The binder covered a mostly helical surface of a DUF2267 domain-containing protein from Streptomyces, where hydrophobic side chains lay among charged ones. All structures here were computed, and every verdict on binding came from prediction rather than measurement.

Target: MSATHTAEFEHVIHTANIWLKAVSEALETEDRHLAHRVLRTWLHTLRDRLTVDAAANFAAQLPELLRGVYYDGWVPSSVPVKYDRTAFVNRFAQEAMVSTEAVPRIVPAVTDTVRGRLSPGQLDRAMEQLPHGVRTLFEPAPVSA

Starting minibinder, 67 residues: SMDELIELLYKFFKREFGISKPSFLQVLSSLGVTSEERIKAFAREFKKINGFDENDELVKELVKRLK

Backbone model:
């Protein structure tokens, strides 16, 4: 196997790990499995609230390994799944195995992390699809210091 | 064999990312990881970068397959 193939795989794997490390730091945890579950859940709950076209456009911005995670279990014929805020919180907590009380802190923290990893405006395009009650879970109004 | 390596890598990806086997195979396909040589190269990089514990049963099995 040539050095070119090795560098290609290194880049793909390293890029995914950069995102996961950033999520771990945002959650203030060294628990890699928690960070993985939280990011996967964040991706899935966003994906399922998007139209098919918006979900595909967002996916194009993801690192290759995380794009695979993002698409896993996607049922395009059933989207957008119209979660209200309460249903979102309960589903997120169950899938990420976190308390429902932690969801309002966790989701914005992951959102901020993902925004920093994407091209400007790409996350905003996805967020435009969300009703207010759900969007504010991802991007709550700023609170004064 | 190639199939055994793929199954073992899938177990790692399922454990680390919760991905299903069909989605995992699609990721490998999209990366062009479709020959035994490329699967081994990918597995070596995956193991190296993630620094898995050598006492991990999946790691022991992976090392055996990579030799």

Each mutant was built on the incumbent, the best design so far, and compared with it. Mutations always refer to the binder.

The first mutant was A41E/E54P. A41, in helix 3, touched target M1 and F9, while loop residue E54 had no steady contact. The mutant was predicted to bind more tightly and became the incumbent. E41 kept only F9, and P54 stayed off the target. Elsewhere, binder F17 reached target A16, and backbone hydrogen bonds shifted to link binder R15 and E16 with target H36 and R32, respectively. The binder may have settled differently, but neither mutation could be credited alone.

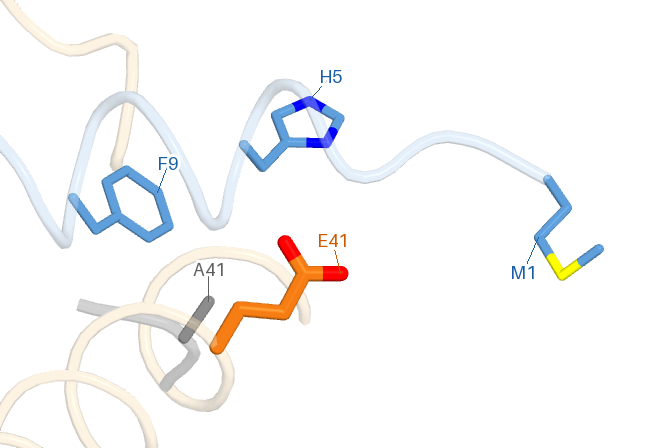
A41E beside target M1, H5 and F9, with the old side chain gray, the new one orange and target residues blue. Each close-up shows one of several predicted models, with close polar atoms joined by dashes; the text follows the consensus of the predictions, so the two can differ.

F17H/S23N/E45D altered all three helices. F17 lay against target A16, N17, L20 and L65, S23 hydrogen-bonded to target G68 and D72, and E45 touched target F9, E10 and I13. Predicted binding worsened sharply, and no reliable pose emerged. A polar histidine in that largely hydrophobic patch was one plausible cause.

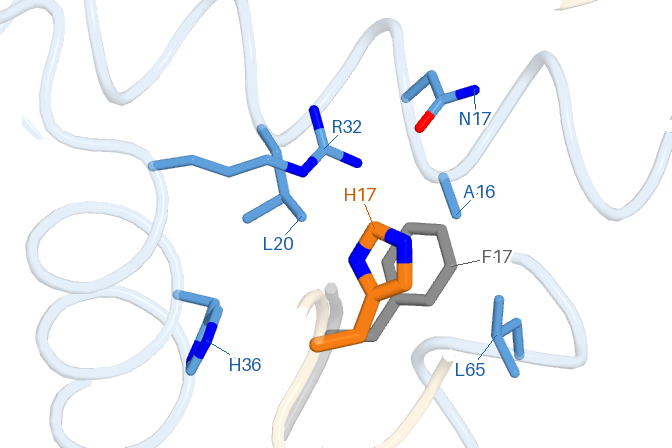
F17H laid onto the earlier pose, with target A16, N17, L20 and L65.

E45W replaced only the glutamate, which sat near the like charge of target E10. The change greatly impaired modelled binding and left the binder's placement uncertain. Tryptophan removed the repulsion but was probably too bulky there.

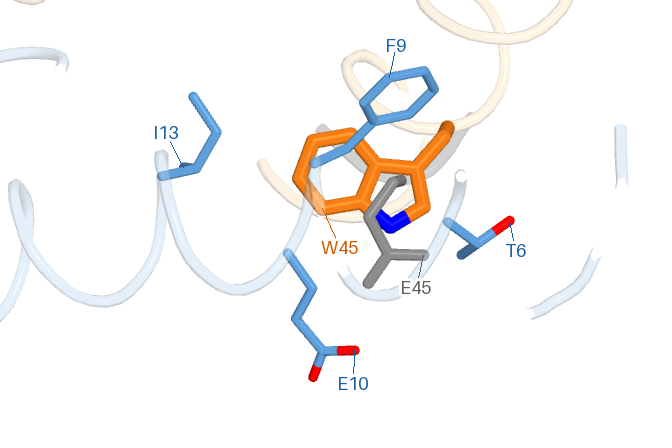
E45W with target T6, F9, E10 and I13.

F46V shortened a helix 3 side chain that rested against target I13. Expected binding went down. Valine still reached I13, so the contacts did not explain the loss.

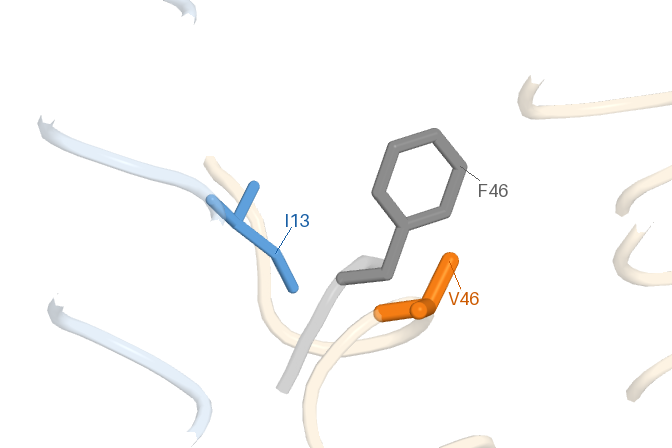
F46V next to target I13.

In F13R/R38H/F46A, the original residues touched target L65, H5 and I13, respectively, R38 through a hydrogen bond. Predicted affinity was greatly reduced, with no dependable complex. Placing a charge beside leucine and stripping away hydrophobic surface could both have contributed.

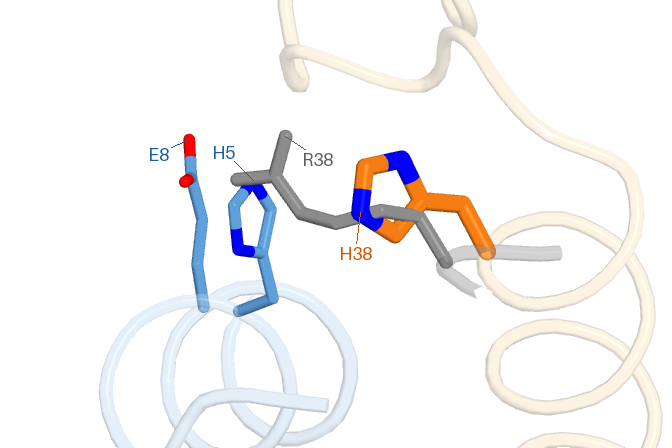
R38H near target H5 and E8.

Q26F changed a helix 2 residue with no steady target contact. The binder was predicted to be far looser and could not be placed with confidence. No lost contact at that position accounted for this.

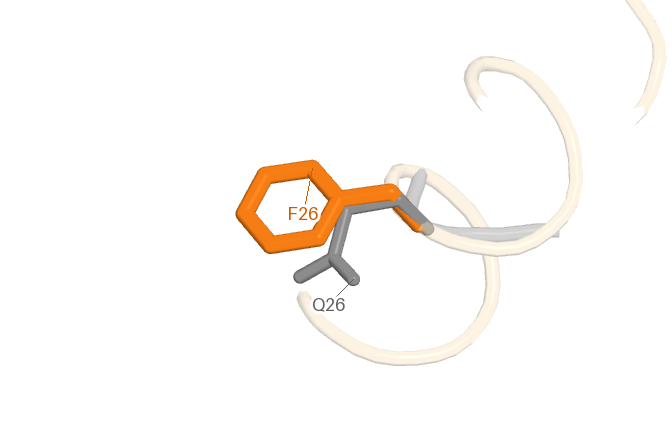
Q26F, with no target residue close enough to draw.

F13M/S20G/S23G/E45K replaced the phenylalanine against target L65, both serines bonded to target D72, and the glutamate beside target E10. Computed binding improved, and all four mutations were carried forward. M13 kept L65, and the glycines only grazed the target. K45 touched target T6 and F9 and formed a salt bridge with E10. Turning repulsion into attraction may have helped, though it was not tested alone.

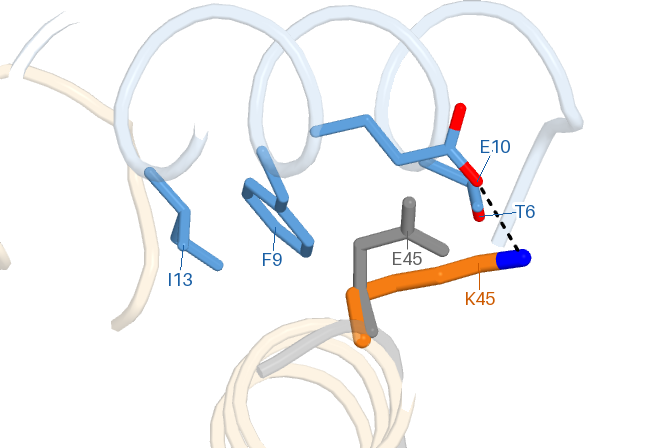
E45K with target T6, F9, E10 and I13.

F17H/G20D/K45Y changed the ring against target L20 and L65, the glycine near target R40 and D72, and the lysine paired with target E10. Modelled binding suffered badly, and no credible pose remained. Histidine could again have disrupted the hydrophobic patch, but an acid near D72 or a large ring at position 45 might also have been responsible.

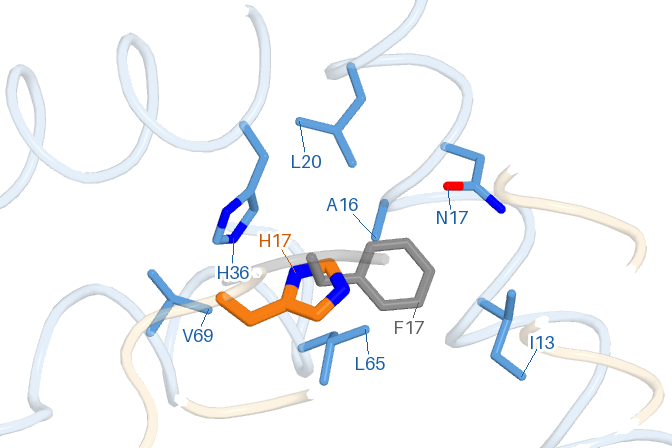
F17H among target A16, N17, L20, L65 and V69.

In I19S/E41S/F42W, loop residue I19 had covered target G68 and V69, E41 had touched target F9, and F42 had met both F9 and target I13. Expected binding fell steeply, and the pose was unresolved. Serine probably gave up hydrophobic cover, while tryptophan may have crowded helix 3 against the target.

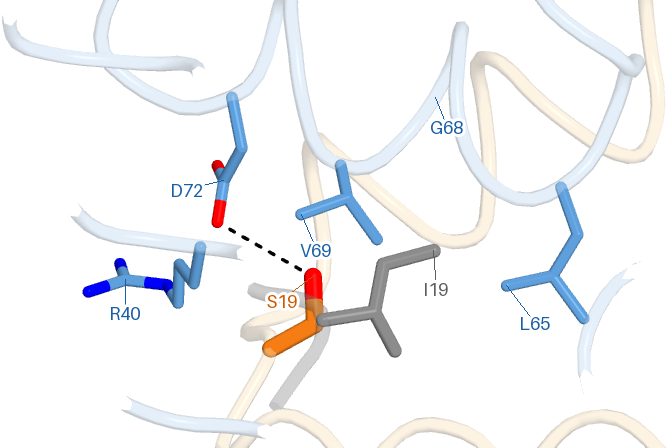
I19S near target L65, G68, V69 and D72.

E41P substituted the glutamate touching target F9. Predicted affinity dropped heavily, with no trustworthy placement. Proline lacks a backbone amide hydrogen and probably distorted helix 3.

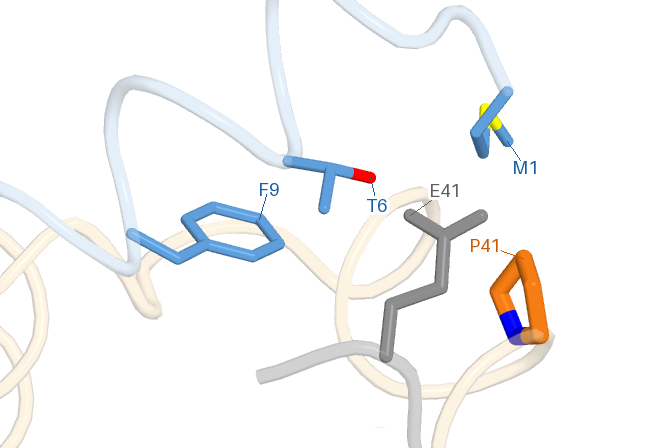
E41P laid onto the earlier pose, with target M1, T6 and F9.

R38Y/K45H exchanged the residues that hydrogen-bonded to target H5 and salt-bridged to target E10. The mutant was predicted to be on par with the incumbent, which stayed. Y38 only brushed target H5 and F9, while H45 kept the lysine's neighbors and hydrogen-bonded to E10. Neither original bond appeared essential, although opposing effects could have cancelled.

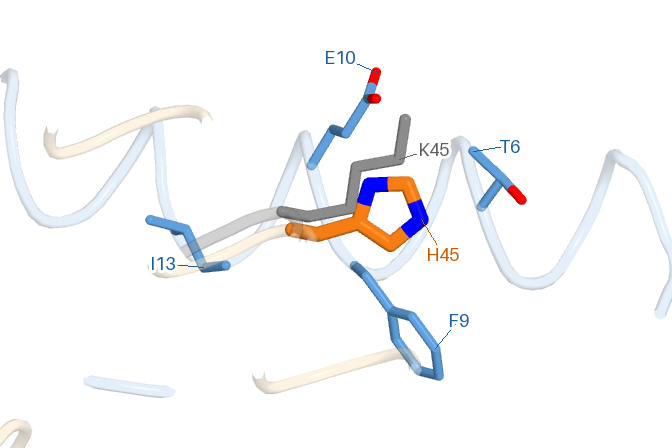
K45H with target T6, F9, E10 and I13.

K45A trimmed the lysine that touched target T6, F9 and E10. Computed binding improved, making this the incumbent. A45 still met F9 and E10, and binder K48 took over the salt bridge with E10. A small, helix-favoring residue probably let helix 3 fit comfortably while its neighbor supplied the charge.

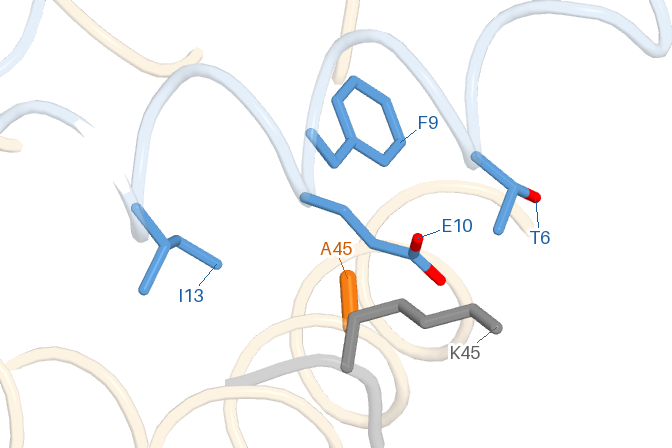
K45A with target T6, F9, E10 and I13.

In R15Y/L31S/K48R, R15 had made a backbone hydrogen bond to target H36, L31 had rested against target F9 and V12, and K48 had paired with target E10. The combination impaired modelled binding. Y15 added hydrogen bonds to target H33, S31 bonded to target E64, and R48 kept the salt bridge. However, the leucine's contacts vanished, as did those of binder V27 with target L65 and binder I49 with target H14. The new polar bonds apparently did not repay the lost packing.

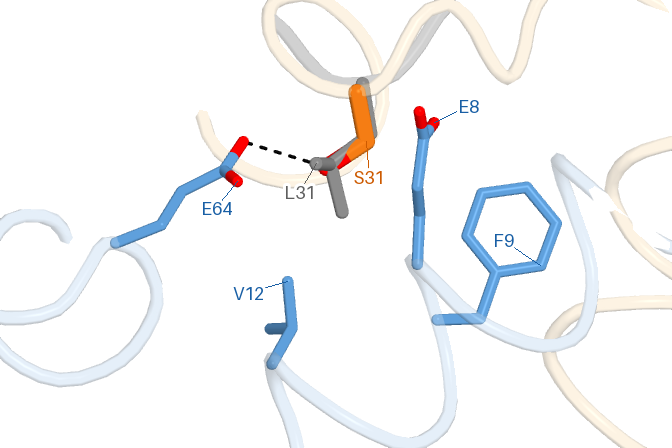
L31S near target E8, F9, V12 and E64.

F17W enlarged the ring lying against target A16, N17, L20 and L65. Expected binding went far down. Tryptophan touched the same residues, but the backbone hydrogen bonds from binder R15 and E16 to target H36 and R32 disappeared. The larger ring probably pushed the end of helix 1 out of position.

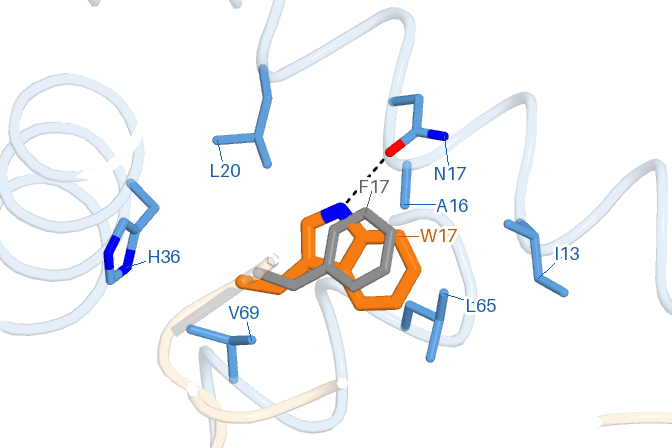
F17W among target A16, N17, L20, H36 and L65.

M13L/I19V/F42L/I49V swapped hydrophobic residues across the interface. M13 touched target L65, I19 target G68 and V69, F42 target F9 and I13, and I49 target E10, I13 and H14. Predicted affinity was reduced. V49 kept its partners, but L13 scarcely reached L65, V19 lost G68, and L42 lost I13. The shorter side chains likely filled the interface less well.

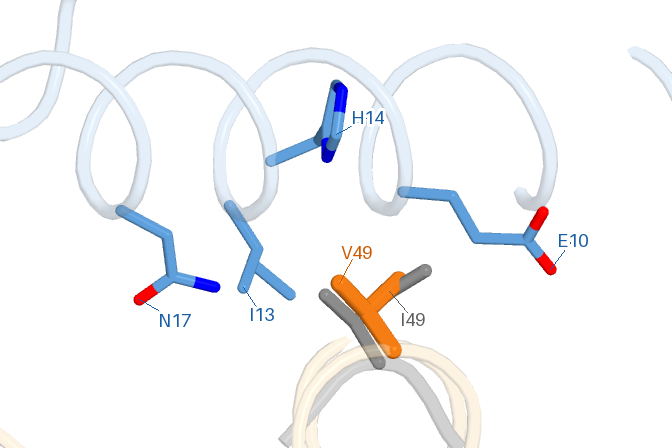
I49V with target E10, I13, H14 and N17.

F42Y added a hydroxyl to the ring against target F9 and I13. The binder was predicted to be looser. Y42 lost I13, and binder V27, K48 and I49 lost packing against target L65, E10 and H14, respectively. The hydroxyl probably fitted poorly in this hydrophobic spot and shifted the binder.

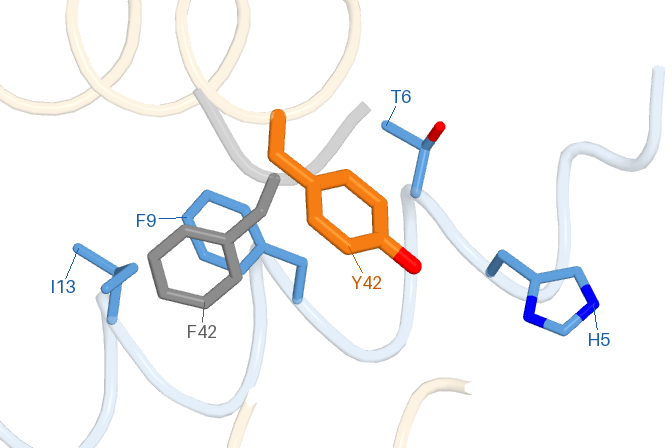
F42Y with target H5, T6, F9 and I13.

Q26F/S30E/F46V changed two helix 2 residues without steady contacts and the phenylalanine against target I13. Computed binding improved, and the mutant became the incumbent. F26 lay against target R67 and Y71, E30 formed a salt bridge with R67, and V46 retained I13. Helix 2 had gained a foothold, which plausibly explained the gain. Q26F and F46V had each been unfavorable alone in an earlier incumbent, so their effects seemed to depend on the surrounding sequence. S30E was never tested alone.

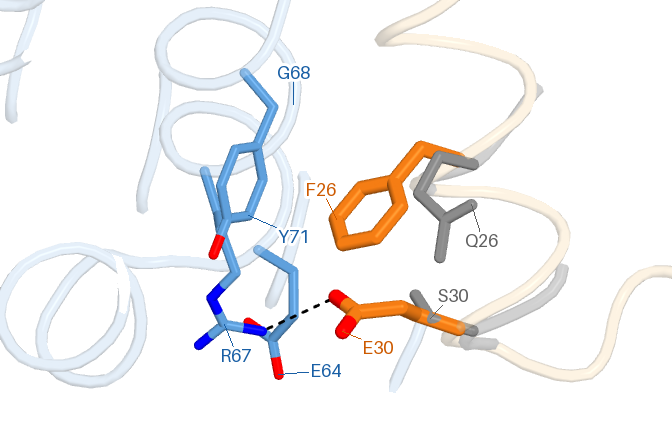
Q26F and S30E with target E64, R67, G68 and Y71.

That mutant was the best design overall, with a confidently modelled interface and far better predicted binding than the start. It carried F13M/S20G/S23G/Q26F/S30E/A41E/E45A/F46V/E54P.

Final sequence: SMDELIELLYKFMKREFGIGKPGFLFVLSELGVTSEERIKEFARAVKKINGFDPNDELVKELVKRLK

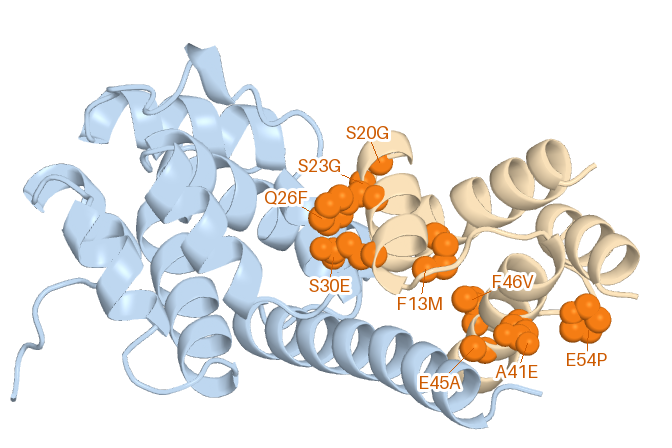
The final complex, with the target pale blue, the binder pale orange and side chains that differ from the start as orange spheres.

The predictions favored closely fitted hydrophobic side chains over two target patches. Binder M13, F17, I19 and V27 covered the one around target L20, L65 and V69, while binder L31, F42, V46 and I49 covered the one around target F9, V12 and I13. Phenylalanine was preferred at binder positions 17 and 42, and alanine at 45. At the edges, the favored design paired binder E16, E30 and K48 with target R32, R67 and E10, respectively, and set binder F26 against target R67 and Y71, a placement supported only alongside E30 and V46. The predictions argued against tryptophan at binder position 17 or 45, tyrosine at 42 and proline at 41 and, less directly, against making the hydrophobic contacts shorter or polar, V46 in its final setting excepted.